# A nanobody against ribosome-binding factor A

The target is ribosome-binding factor A from an unclassified Candidatus Omnitrophota bacterium, a member of a family that helps the small ribosomal subunit mature. Its site centers on a loop, flanked by helices and a strand.

Target sequence: MSRLERVAQQLKREISKILLSEVQDPRIGFLTVTNVKVSPDLRVAKVYYTILGDEKLRESTQEGLESATRYIRRLVAHRMKIKFIPEIRFYFDSELTRRLKVDKILDELRDETMEFDKEEDSSEQ

Starting nanobody: QVQLQESGGGLVQPGGSLRLSCAASGSTSGINAMGWYRQAPGKQRELVAAIKGRTSTYYADSVKGRFTISRDNAKNTVYLQMNSLKPEDTAVYYCTARDAERFRNYWGQGTQVTVSS

Folding the sequences together gives this model.
């Protein structure tokens, strides 16, 4: 696994935990991080997410994520213990939502909404 | 394993009230958020109300001021008090819970709410 891939996977795990456990907005408690892409120079992390709901919910969730970005970045820095944390940018994953039928997306959200290695999940509080 | 059991749905006249309950059972220690989605025929499922912890709440604009979500953490139960019901509130209401330790959502089977005109 490349350095970029390792950083992206670790960021995906840590950002998902922070969004679920540290951010007060209950809408964020139901979103799913679908992918993290890190720029080659490690300066920017694009965080893709989905949430079940209408356009109003998606827009308000995006606004909440943007207003919380500095707080989230600070928590990532603390939890990953790295000197240089990429800038974090959130994007609604419209391509994934559009490609998947509503029924399939709903089933994935019901059964397993996080794309973490299950053994990795047991190592975090 | 978490199971969610909804109750309190039914038929009610416009302007009436209903109180939905959802009890979580099983391995519930990691549940940190609970909420209600609804789906009317031919429409997308929408988040109606959610609660995280004891007091952090969200309401869809269409229900603000009429619906109140609350949670009894000792019983792992979430409630939705629905007042001033309108025909537009007719839907199947689904309870959901998020387990932050396992990164999983759980869903109830749904309970029908019908507001007759």

Residues are numbered sequentially along each chain, not by an antibody scheme. Every structure and outcome here is a model's prediction, not an experimental measurement.

On the target, the loop runs from V23 to F30, with S16 to S21 on one helix, K56, L57 and S60 on another, and L52 on the strand. The starting nanobody, our first lead, meets this surface with all its CDRs and part of its framework.

1. Y58H+R102M+R104N alters CDR2 and CDR3. The binder's Y58 rests against target R27, while neither arginine has a steady contact. This set on the target: probable severe impairment. The model cannot place the variant reliably. Losing the tyrosine's contact is a plausible cause, but the substitutions arrive together, so none can be singled out.

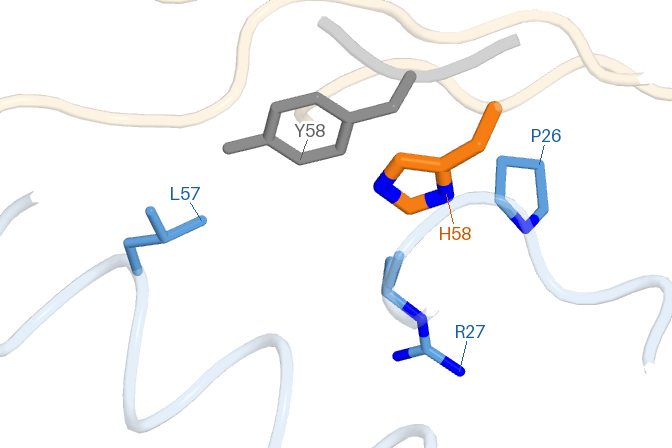
Y58H near target P26, R27 and L57, with the old side chain gray, the new one orange and target residues blue. Dashes in these pictures mark polar contacts in a single prediction; the discussion ignores those that don't recur across predictions.

2. Y58Q replaces only that tyrosine lying against target R27. Relative to the current lead, it is likely very detrimental to binding. No dependable pose emerges. Glutamine can still hydrogen-bond, so the missing ingredient is probably the broad aromatic face, a good partner for an arginine side chain.

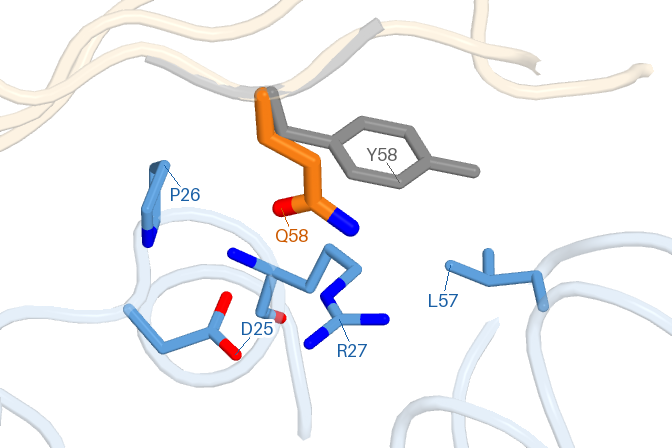
Y58Q laid onto the earlier pose, with target D25, P26, R27 and L57.

3. F103D removes a CDR3 ring that leans on target S16, K17 and L20. It is predicted to make the interaction neither stronger nor weaker than the current lead's, and is not kept. The aspartate just grazes target L20 and T32. The ring's packing seems dispensable, despite looking substantial.

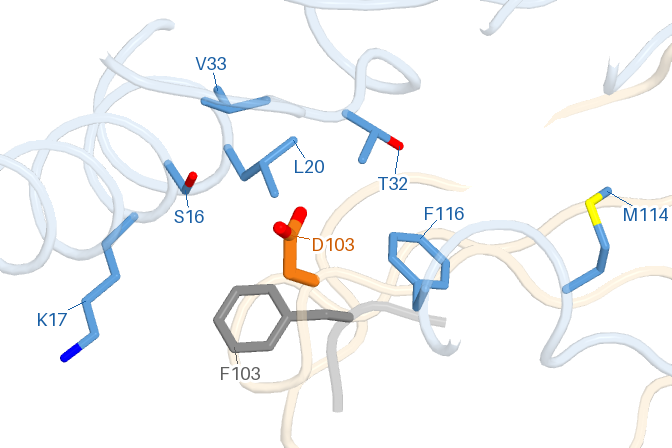
F103D with target residues including S16, K17, L20 and T32.

4. G35L enlarges a CDR1 glycine that only brushes target F30. G35L on the target: probable severe impairment. The variant has no trustworthy placement. The absence of a side chain may be what leaves room for F30, or for the nanobody's own neighboring residues.

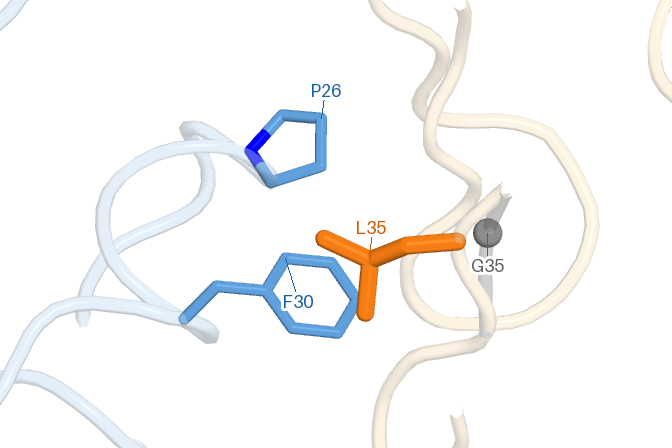
G35L laid onto the earlier pose, with target P26 and F30.

5. I51F changes a CDR2 residue in marginal contact with target P26. It is likely far worse for binding than the current lead, and the model settles on no pose. So faint a contact does not explain this. Position 51 usually faces a nanobody's core, where a larger ring might distort CDR2.

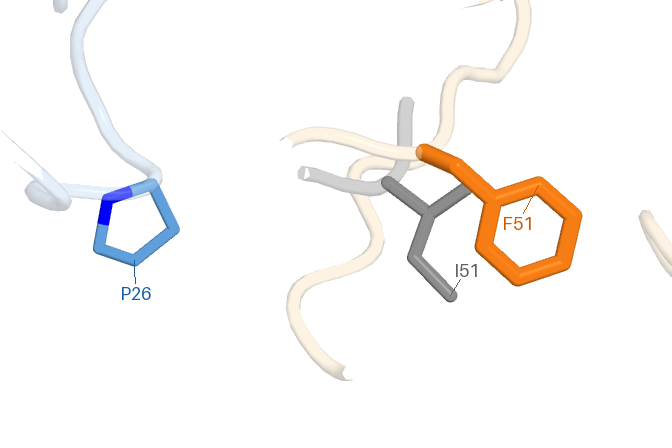
I51F beside target P26.

6. T57D puts a charge on another CDR2 residue at the fringe of target P26. Relative to the current lead, it is predicted to make the interaction weaker. The pose becomes uncertain, and the contacts offer no clear reason. Threonine may simply support the local strand better than aspartate.

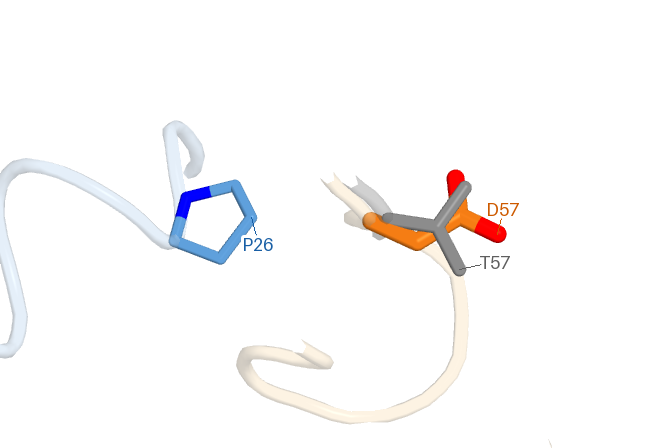
T57D laid onto the earlier pose, beside target P26.

7. A33L extends a CDR1 alanine that touches target F30. A33L on the target: probable improvement, and it becomes the current lead. Leucine retains F30 and reaches target P26 and G29. The binder's L47 also meets F30, and its R98 gains a hydrogen bond to the F30 backbone. The longer nonpolar side chain likely fills space over the loop that alanine leaves empty.

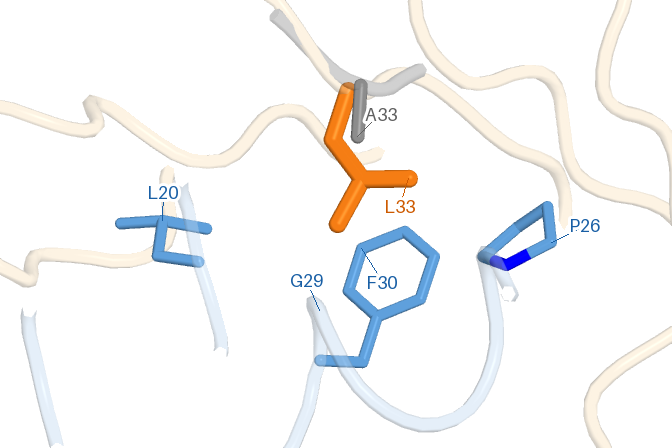
A33L with target L20, P26, G29 and F30.

8. L33D+I51R+R98K spans the CDRs. The binder's L33 covers target P26, G29 and F30, and its I51 skims P26. Its R98 lies against target L20 and F30 and hydrogen-bonds to T32 and the backbone of F30 and L31. The combination is likely highly detrimental to binding relative to the current lead. No credible complex forms in the model. Burying a charge at 33 or 51 could be costly, as could losing arginine's hydrogen bonds, but this trial cannot separate them.

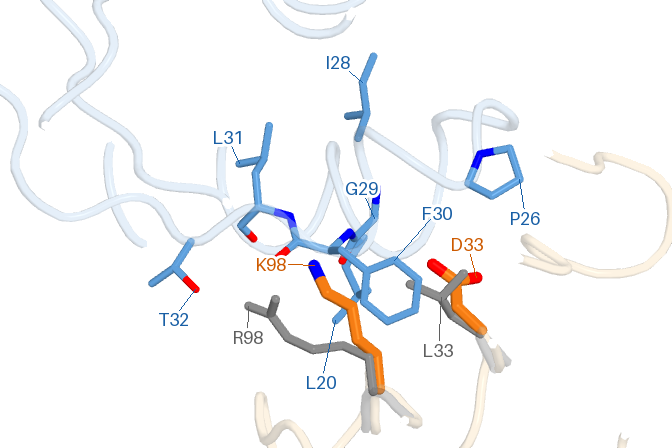
R98K and L33D laid onto the earlier pose, with target L20, P26 and I28 through T32.

9. D99E lengthens a CDR3 acid that hardly reaches target L20. The predicted interaction is about as strong as that of the current lead, which stays. Glutamate remains just as peripheral, and the binder's A100 loses its contact with L20. Neither acid appears to contribute much directly.

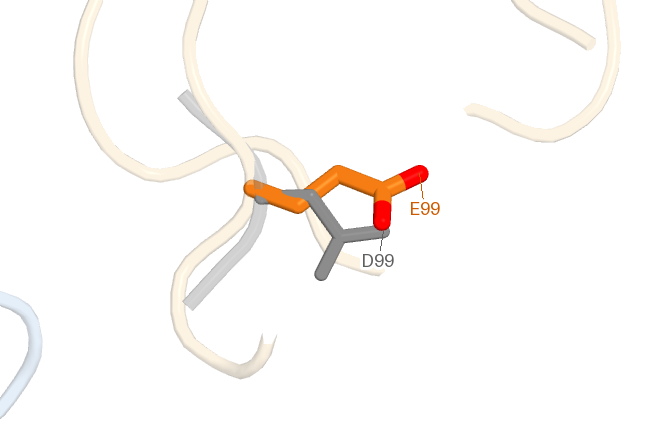
D99E, with no target residue close enough to be drawn.

10. A50H replaces a CDR2 alanine sitting against target F30. A50H on the target: probable improvement, so it joins A33L in the current lead. Histidine keeps the F30 contact and hydrogen-bonds to the backbone of target P26, and the pose shifts. The binder's L33 trades target P26 for L20, its Y37 takes over from L47 against F30, and its K52 moves a backbone hydrogen bond from L20 to I28. A ring that both packs and hydrogen-bonds probably suits this loop, though the rearrangement may contribute too.

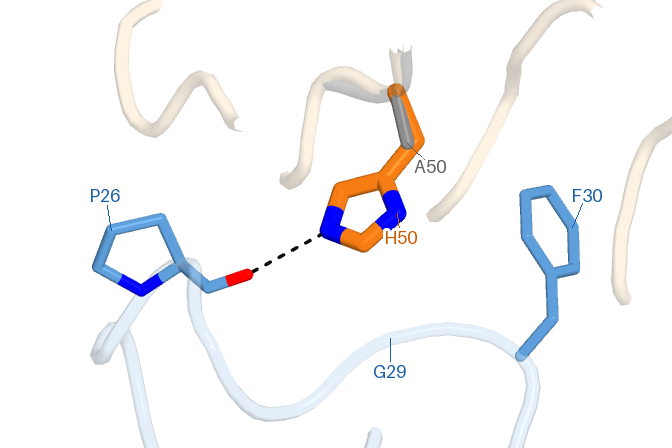
A50H with the old binder laid onto the new pose, near target P26, G29 and F30.

11. A100Y enlarges a CDR3 alanine that contacts target L20. Relative to the current lead, it is likely neutral for binding, and is not kept. Tyrosine spreads across target K17, L20 and S21. The pose shifts, separating the binder's E46 from the like-charged target D54 but pulling its L33 off L20. These gains and losses may cancel.

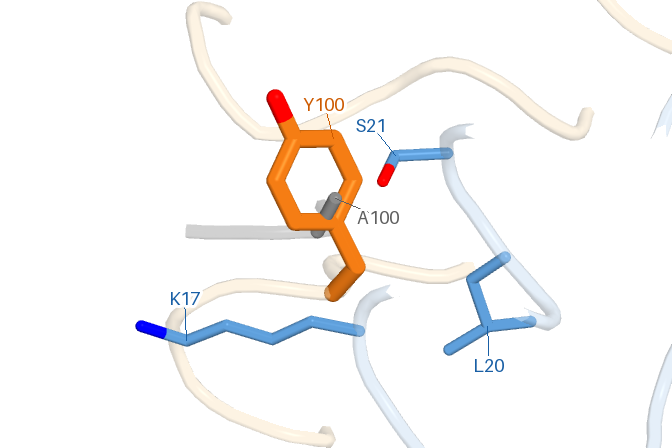
A100Y with target K17, L20 and S21.

12. L33N+Y58E+R102N again spans the CDRs. The binder's L33 now touches target L20, G29 and F30, its Y58 lies against P26, R27, L57 and S60, and its R102 has no stable partner. Relative to the current lead, the set is predicted to make the interaction much weaker. The model finds no convincing arrangement. Losing nonpolar surface at 33 and 58 is a reasonable explanation, consistent with trials 2 and 7, although no substitution is isolated.

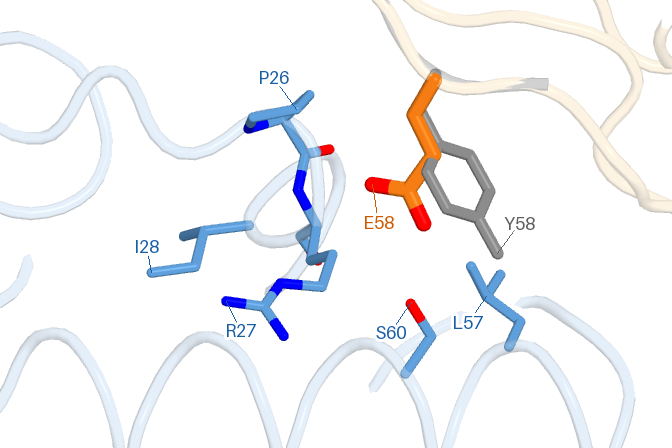
Y58E laid onto the earlier pose, with target P26, R27, I28, L57 and S60.

13. R98H+A100Y+F103D remodels CDR3. The binder's R98 contacts target L20 and F30 and hydrogen-bonds to T32 and the L31 backbone; its A100 touches L20, and its F103 touches S16 and K17. This set on the target: probable improvement, and all of it enters the current lead. H98 keeps the packing without the hydrogen bonds, Y100 covers target K17, L20 and S21, and D103 only skirts S16. As the pose shifts, the binder's E101 forms a salt bridge with target K17 and its D61 meets target K56. As in trial 11, L33 leaves L20 and E46 moves away from D54. A more acidic CDR3 may suit the lysine-bearing helix. A100Y and F103D each look neutral alone on earlier leads, but R98H is never tried alone, so the credit belongs to the combination.

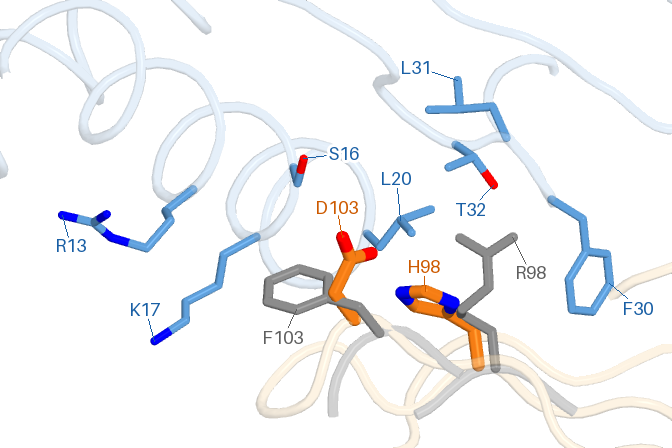
R98H and F103D with target residues including S16, K17, L20, F30 and T32.

14. N32G removes a CDR1 side chain at a position that hydrogen-bonds to the backbone of target L20. It is likely detrimental to binding relative to the current lead. Glycine makes no lasting contact. The lost hydrogen bond is the probable cause, perhaps along with a more flexible CDR1.

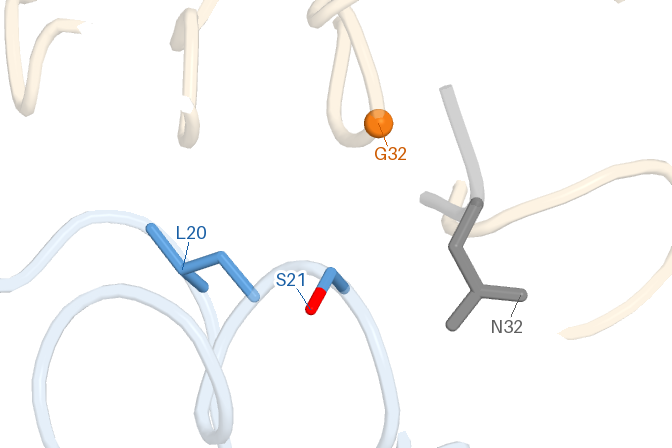
N32G with target L20 and S21.

15. L33V shortens the binder's leucine resting on target G29 and F30. Relative to the current lead, it is predicted to make the interaction weaker. Valine touches the same residues. The binder's L47, H50 and K52 gain contacts with target F30, G29 and I28 respectively, while its D61 loses target K56. The contacts alone do not settle the cause, but valine, like alanine, may be too short to fill the space well.

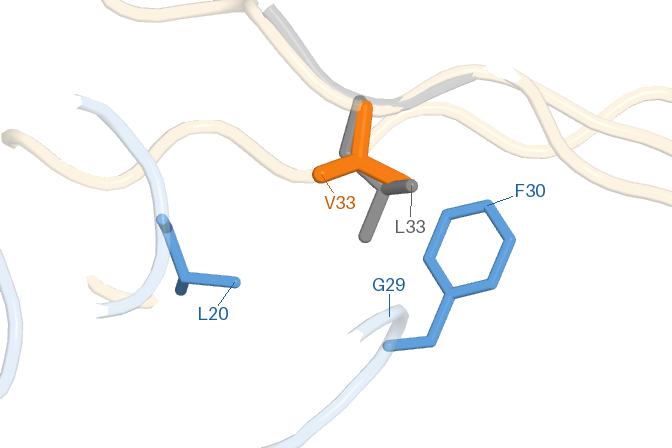
L33V with the old binder laid onto the new pose, near target L20, G29 and F30.

The best design is the one from trial 13, carrying A33L+A50H+R98H+A100Y+F103D. It is predicted to bind far better than the start, with a confidently modelled interface.

Final nanobody: QVQLQESGGGLVQPGGSLRLSCAASGSTSGINLMGWYRQAPGKQRELVAHIKGRTSTYYADSVKGRFTISRDNAKNTVYLQMNSLKPEDTAVYYCTAHDYERDRNYWGQGTQVTVSS

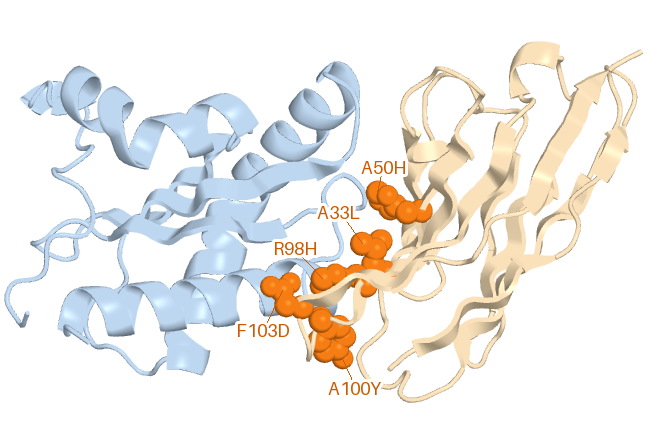
The final complex, with the target pale blue, the binder pale orange and side chains that differ from the start as orange spheres.

The predictions favor a binder that surrounds target F30 and grips the nearby backbone. Binder positions 33, 37, 50, 96 and 98 enclose F30, with leucine preferred to alanine or valine at 33 and histidine preferred to alanine at 50. Hydrogen bonds to the target backbone come from the binder's N32, Y37, H50, K52 and S56, and tyrosine is favored at 58, against target P26, R27, L57 and S60.

At the edges, the binder's E101 and D61 pair with target K17 and K56, while its L47 and W107 cover target L57 and L52, though none of these is tested by substitution. Binder positions 99, 100 and 103 tolerate the changes tried, and H98, Y100 and D103 are favored as a group. The predictions argue against bulk at binder positions 35 and 51, aspartate at 57, glycine at 32 and giving up the tyrosine at 58. Polar replacements at 33 also look unpromising, but are seen only in combinations.